The target was the CUB domain of the Caenorhabditis elegans zinc metalloproteinase nas-39.

Target sequence: CFFEVNAPAGDINSPNYPNDYPKGQNCSWHFVTTPGHRLMLTFSSFQVEEHAQCKYDAVSVYDGGDGSAQLAGVFCGLAPPPLLLSSSNELYLTFSSDASVSRRGFQAHYTSL

Starting nanobody, numbered sequentially: QVQLQESGGGLVQAGGSLRLSCAAAGRNFRILSVGWFRQAPGKEREFVGTMILLIDIAYYADSVKGRFIISRDNAKNTVYLQMNSLKPEDTAVYYCAAQVDGSERRYEYAYWGQGTQVTVSS

Here is the predicted structure of the unmutated complex.
């Protein structure tokens, strides 16, 4: 599943949120806003299968337009990612789940600044 | 550099309330968010809640939602954690931590206070 997000503000969710996300998911969100603006991403809900290195289920956030951009972080578990503020007008977020444990997933909010 | 100092910890009976303060000091910084964390003996540090200063919104861990309220006072550069309906399982050292823009570590809580002890007796 792939989403292009061009609105100046809104919400994104893991599949099935607030119900548990499906197994074997590979989703991505590409955020693009007005050149010269920055994107702020915050997480109001976060429950992703925990692993010390997030090797099972993970949310990865990149400061740019795709997975070759600077990695801002890889997140799993019950602690939400900290606030993520892009350096440019683009952000890229991926969500992957493996074949086993599923959790409620996440809800995140984005705003163009 | 940002320096954070927590205060307001203490001993309280179950069902009671405490208000913690996180005072920020320093120069040449823009704080993006202030998070509250806690760590009980023998346990891993746990997220409690965060205040997103840019938009003045707070988010909370499920375990404290509805009982804890984060607020701020911009004039004093201080963020507060109001803890209500306290339970013995809330006993922990509470830490505040800050995210700062313009740093190489802006994607994490890079600055931490020393912690303040909260003990909830049954």
């Amino acid at each position: 599943c792939f989403f292009e997000v061009n609105a100046p503000a809104g919400d994104i969710n893991s599949p099935n949120y607030p119900n548990d996300y499906p197994k074997g998911q590979n989703c991505s969100w590409h955020f693009v806003t007005t050149p010269g603006h920055r994107l702020m991403l915050t997480f109001s809900s976060f429950q992703v299968e925990e692993h010390a290195q997030c090797k099972y289920d993970a949310v990865s956030v990149y400061d740019g337009g795709d997975g070759s951009a600077q990695l801002a972080g890889v997140f799993c578990g019950l602690a939400p990612p900290p606030l993520l503020l892009s350096s440019s007008n683009e952000l890229y977020l991926t969500f992957s789940s493996d074949a086993s444990v599923s959790r409620r997933g996440f809800q995140a909010h984005y705003t163009s600044l | 550099q940002v320096q954070l100092q927590e205060s307001g910890g203490g001993l309280v009976q179950a069902g009671g309330s405490l208000r913690l303060s996180c005072a920020a000091a320093g120069r040449n910084f823009r704080i993006l968010s202030v998070g509250w964390f806690r760590q009980a003996p023998g346990k891993e540090r746990e997220f409690v809640g965060t205040m997103i200063l840019l938009i003045d919104i707070a988010y909370y861990a499920d375990s404290v939602k509805g009982r804890f309220i984060i607020s701020r006072d911009n004039a004093k550069n201080t963020v507060y954690l109001q803890m209500n309906s306290l339970k013995p399982e809330d006993t922990a050292v509470y830490y505040c931590a800050a995210q700062v823009d313009g740093s190489e570590r802006r994607y994490e809580y890079a600055y931490w206070g020393q912690g303040t002890q909260v003990t909830v007796s049954s």

All structures and binding effects described here were computed rather than measured.

The first mutant was L32Y+R106L+Y107A+Y109W, or in arrow form L32→Y + R106→L + Y107→A + Y109→W. Nanobody L32 had rested on target L83 and L85, R106 had formed a salt bridge with D63, Y107 had contacted D63, A72 and L84, and Y109 had touched P82. Relative to the start, predicted affinity fell sharply. No reliable complex emerged, leaving the cause unresolved.

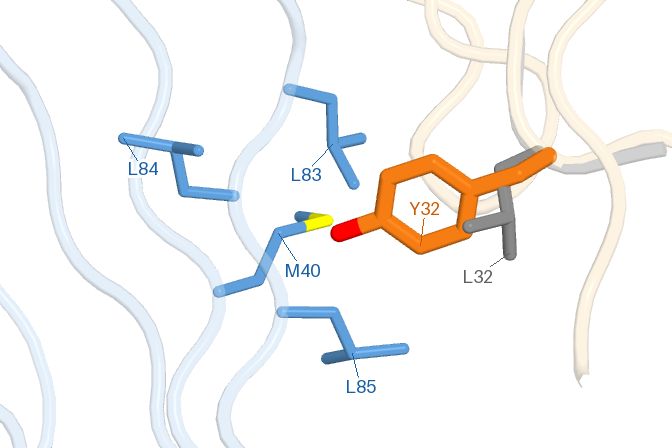
L32→Y overlaid on the earlier pose near target L83 and L85, with old side chains gray, new ones orange and target residues blue. These views use one predicted model apiece and draw its polar contacts as dashes; the text follows the consensus of the predictions, so the two can differ.

I55→M + R106→Y + Y107→H + Y109→F changed three of the same CDR3 residues, plus one that lay against target M40. Predicted affinity went far down. M55 and F109 kept their predecessors' partners, and Y106 hydrogen-bonded to target D63 and L85. H107 no longer reached D63 and the salt bridge was gone, losses the new bonds apparently did not offset.

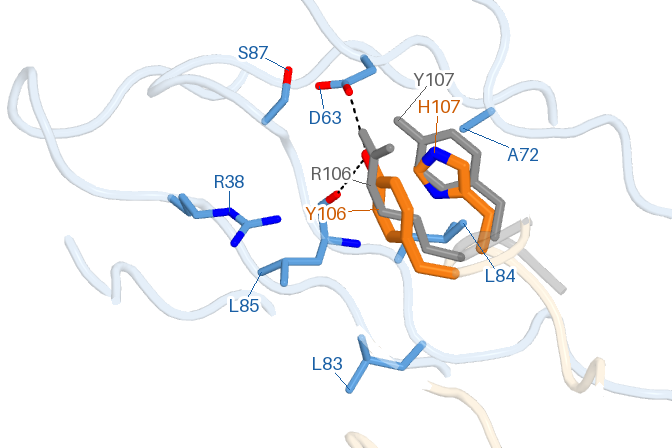
Y107→H and R106→Y near target D63, A72, L84 and L85.

L32→M + D101→E altered a contact with target L83 and L85 and a salt bridge with R38. The computed verdict was improved binding, and this became the working design. M32 retained L83, E101 only grazed L85, and nanobody L54 gained L83. Nanobody R30 no longer sat close to target R38, possibly easing repulsion between the positive charges.

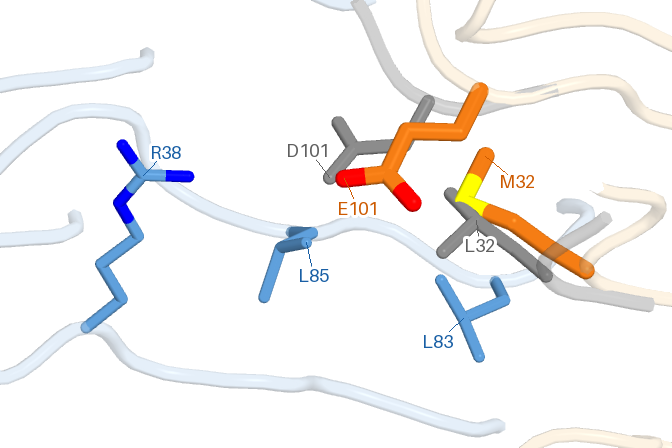
L32→M and D101→E near target R38, L83 and L85.

R106→Y + Y109→I replaced the partners of target D63 and P82. Checked in silico, it looked like a major downgrade from the working design. The complex could not be modelled confidently, and neither substitution could be singled out.

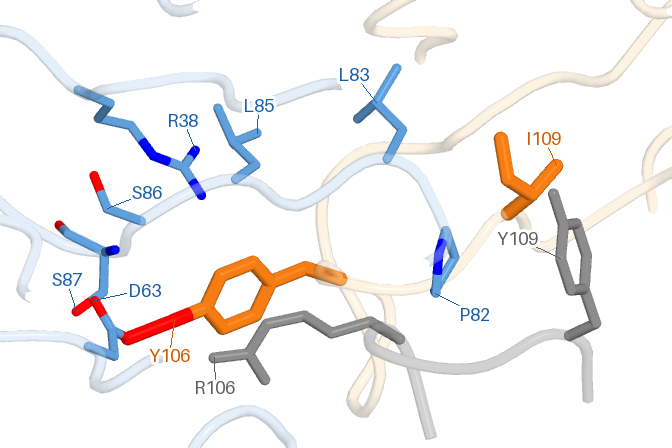
R106→Y and Y109→I near target D63 and P82.

I52→Y + I57→V + Y59→L reworked CDR2. I52 had touched target T42 and L83, I57 had no steady partner, and Y59 had hydrogen-bonded to T42 and touched F43, S44 and H109. Predicted affinity rose, and all three substitutions joined the working design. Y52 packed against T42, F43, P82 and L83 and hydrogen-bonded to the backbone of F43 and P81. L59 lay on S44 and P80, and nanobody S33 gained a bond to the L83 backbone. Tyrosine probably suited position 52 because its ring covered a nonpolar surface while its hydroxyl could reach backbone groups.

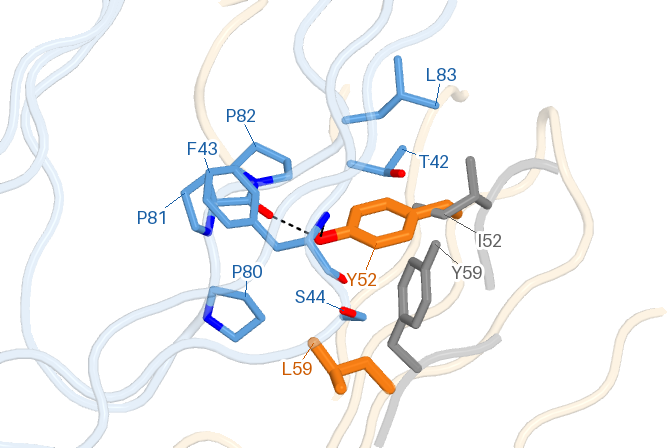
I52→Y and Y59→L near target T42, F43, S44 and P80 to L83.

Y52→L + L54→I + L59→F + E101→D changed the new tyrosine, the leucines on target M40/L83 and S44/P80, and a glutamate that by now paired with R38. Predicted affinity dropped steeply. I54 and D101 preserved their contacts, but L52 reached only T42 and L83, and F59 only S44. The missing backbone hydrogen bonds were a likely cost.

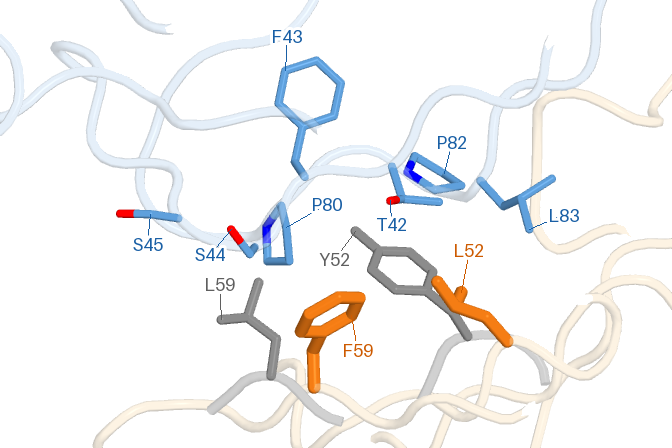
Y52→L and L59→F near target T42, S44, P80 and L83.

S33→A + T50→V + Y52→R + Y109→W replaced two residues bonded to the target backbone, a threonine brushing P80 and the tyrosine on P82. The modelled verdict was greatly reduced binding. No dependable pose was found, though a charged arginine may have been ill suited to the largely nonpolar site at 52.

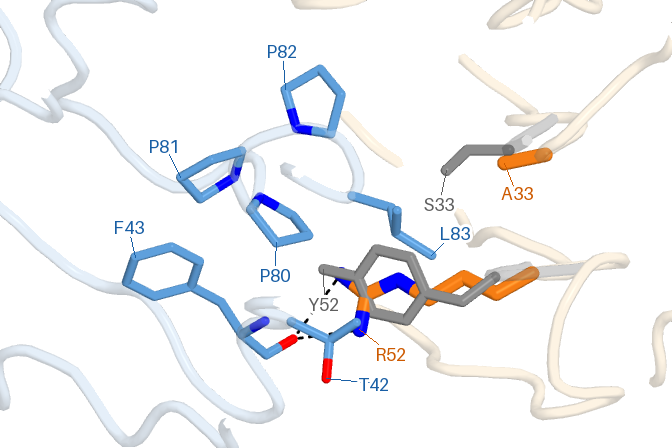
Y52→R and S33→A near target F43, P81 and L83.

S33→G + Y52→F removed the hydroxyls from residues bonded to the backbone of target L83, F43 and P81. In silico, it looked like a downgrade. F52 still covered T42, P82 and L83, but all three bonds disappeared. This suggested that packing alone was insufficient, although the two positions' contributions could not be separated.

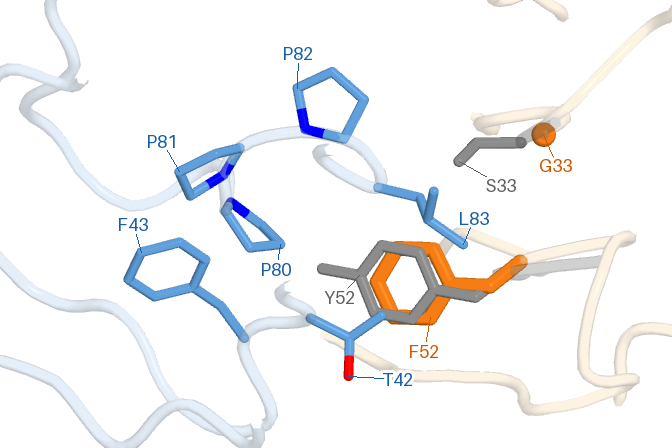
Y52→F and S33→G near target F43, P81, P82 and L83.

Y52→N + Q99→L + R106→A changed the tyrosine on target F43 and P81, a glutamine that touched P82 and bonded to the L83 backbone, and the arginine paired with D63. Predicted affinity fell far below the working design's, with no trustworthy pose. Leucine's side chain cannot hydrogen-bond and asparagine is much shorter than tyrosine, so backbone anchoring may have suffered.

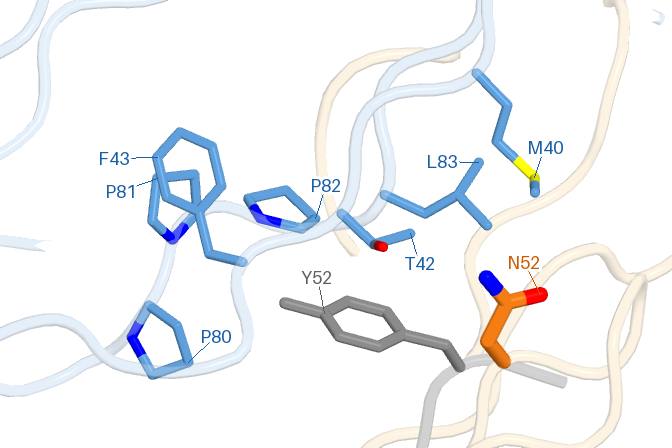
Y52→N near target T42, F43, P81 and L83.

Y52→K + E108→D paired another change at the F43/P81 site with shortening a glutamate that skimmed target P82. Predicted affinity went down heavily, and the binding mode was uncertain. A flexible, charged lysine was presumably a poor substitute for the ring.

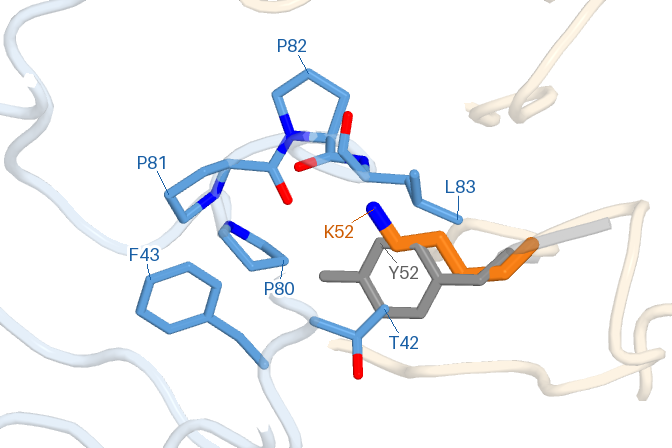
Y52→K overlaid on the earlier pose near target F43, P81 and P82.

In I55→V + L59→W + Y107→I, the old residues had touched target M40/T42, S44/P80 and A72/L84/L85, respectively, with Y107 also hydrogen-bonding to D63 and the L85 backbone. The computed verdict was much weaker binding. I107 spread across V61, A72, F75, P82 and L84 but lost both of those bonds, while V55 lost T42 and W59 lost P80. Broader hydrophobic contact at 107 apparently did not compensate.

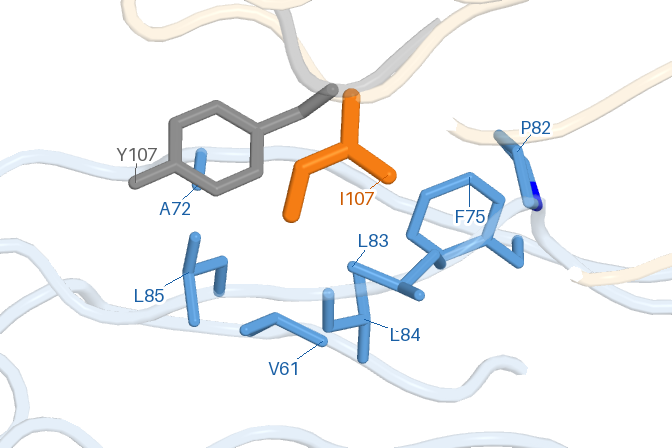
Y107→I near target V61, A72, F75, P82 and L84.

L59→F + Y107→P again changed the residues on target S44/P80 and around L84/L85. In silico, it looked like a large downgrade. F59 traded P80 for F43, and P107 made only nonpolar contacts. Nanobody S33 and E101 also lost their bonds to L83 and R38, suggesting a disturbance beyond the substituted sites.

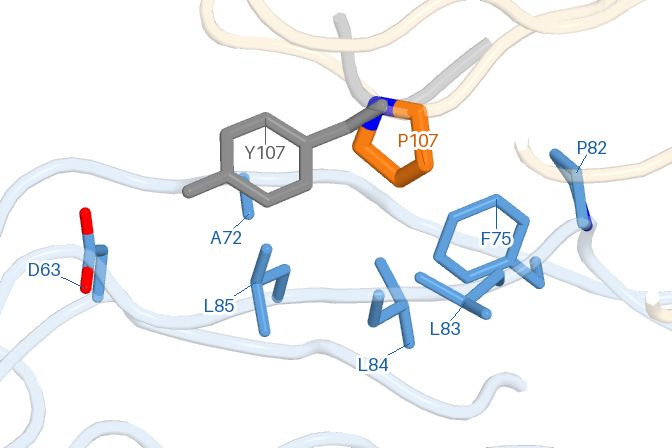
Y107→P near target A72, F75, P82 and L84.

Y52→W + Y109→I replaced two tyrosines that both touched target P82. Predicted affinity fell a long way, and no convincing complex formed. Tryptophan is bulkier and lacks the hydroxyl, but Y109→I had already appeared in a weakened mutant and could equally have been responsible.

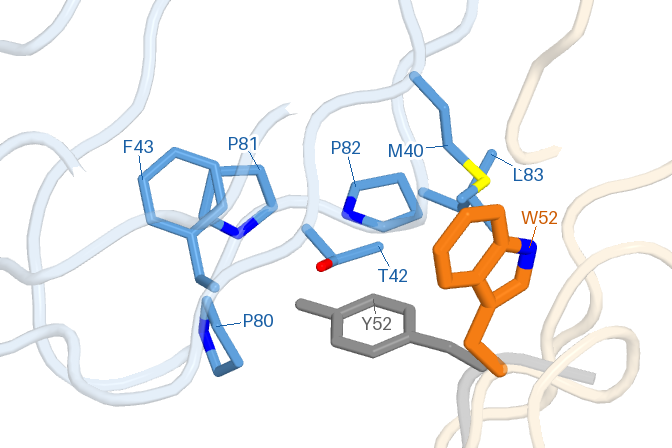
Y52→W overlaid on the earlier pose near target F43, P81 and P82.

E101→D + Y109→N shortened the partners of target R38 and P82. Predicted affinity went down markedly. Neither new residue held a steady contact, and nanobody S33 lost its bond to L83. Aspartate had reached R38 in other designs, making the lost ring on proline the more plausible cause.

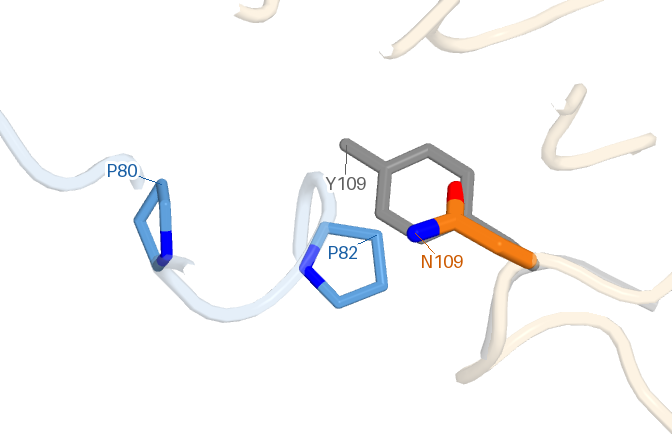
Y109→N near target P80 and P82.

M32→L + I55→A + R106→P + A110→G changed residues that had contacted target L85, M40/T42, D63 and nothing steadily, respectively. The modelled verdict was improved binding, and all four entered the working design. L32 lay on L83, A55 kept M40, and nanobody L59 and Y107 gained F43 and V61. Both the R106 salt bridge and the Y107 bond to D63 vanished, so neither was essential. P106 and G110 had no steady contacts and may have acted through loop shape.

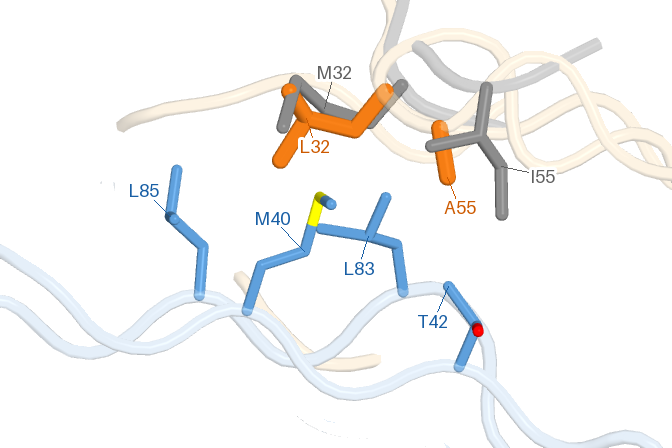
I55→A and M32→L near target M40, T42, L83 and L85.

L32→V + Q99→L + Y107→R + Y109→F altered four residues lining the target's P82 to L85 stretch. In silico, it looked like a severe downgrade, without a credible pose. Removing Q99's hydrogen-bonding amide and placing a charge beside target V61 and L84 could both have contributed.

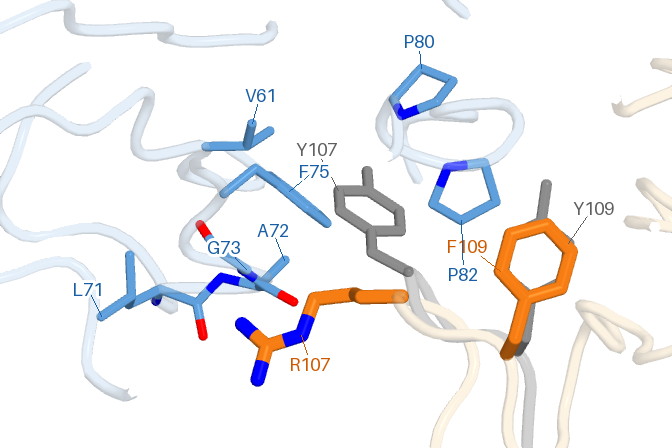
Y107→R and Y109→F overlaid on the earlier pose near target V61, A72 and P82.

Y52→E + L59→S replaced two residues that both touched target F43, with L59 also covering S44 and P80. Predicted affinity fell sharply, and the pose was unreliable. The more polar side chains probably covered this proline-rich surface poorly.

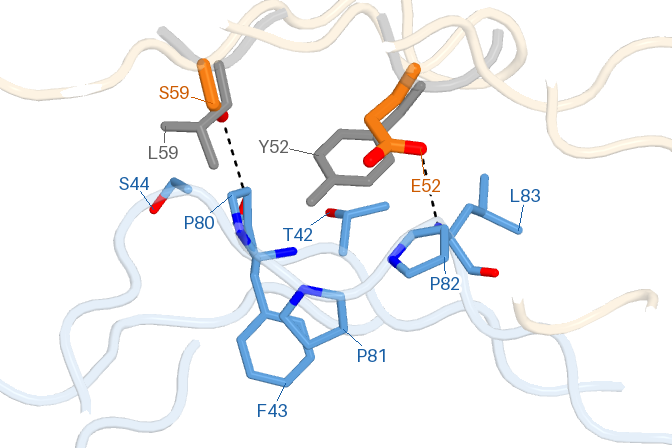
Y52→E and L59→S near target F43, S44 and P80.

Y52→I + A55→I + L59→Y + G110→A restored four starting residues, replacing contacts with target F43, P80 to L83 and M40, plus a glycine with no steady partner. Predicted affinity went far down. Y59 regained its bond to T42, but I52 touched only T42, and nanobody S33 lost L83. The recovered bond apparently could not replace the backbone anchors.

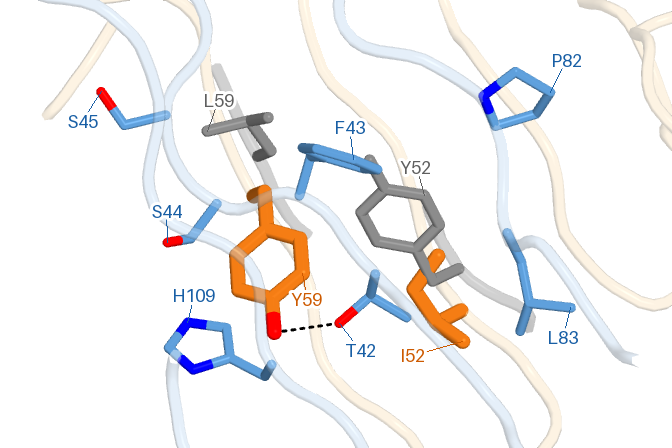
Y52→I and L59→Y near target T42, F43, S44 and H109.

The best design carried I52→Y + I55→A + I57→V + Y59→L + D101→E + R106→P + A110→G, with L32 restored. It had a confidently modelled interface and was predicted to bind far better than the start.

Final sequence: QVQLQESGGGLVQAGGSLRLSCAAAGRNFRILSVGWFRQAPGKEREFVGTMYLLADVALYADSVKGRFIISRDNAKNTVYLQMNSLKPEDTAVYYCAAQVEGSERPYEYGYWGQGTQVTVSS

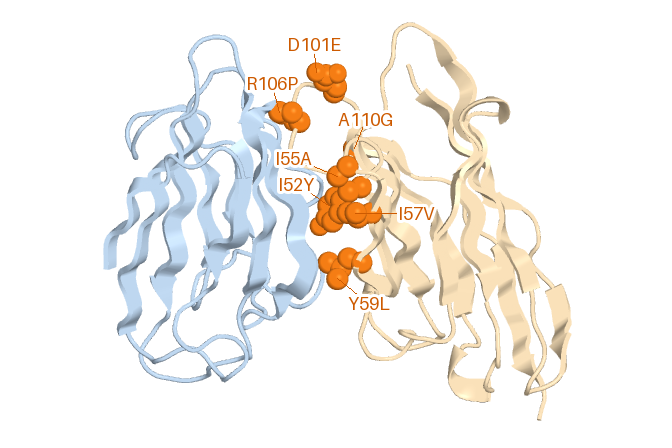
The final complex, with the target pale blue, the nanobody pale orange and side chains differing from the start as orange spheres.

The predictions favored a binder that covered the target's nonpolar A79 to L85 stretch while hydrogen-bonding to its exposed backbone. Tyrosine at nanobody position 52 had the strongest support, since every mutant replacing it scored as a weaker binder, although none changed it alone. S33 and Q99 supplied polar side chains for the L83 backbone, Y107 combined packing with a bond to the L85 backbone, and Y109 set a ring on P82. Leucines at 32, 54 and 59 and framework F47 completed the nonpolar cover, while alanine sufficed at 55. Acidic D62 and E101 paired with target R104 and R38, whereas the salt bridge to D63 was dispensable. The predictions argued against charged residues at 52 or 107, aromatics at 59 in place of leucine, replacing Y109, and giving up hydrogen bonds to the backbone for extra hydrophobic contact.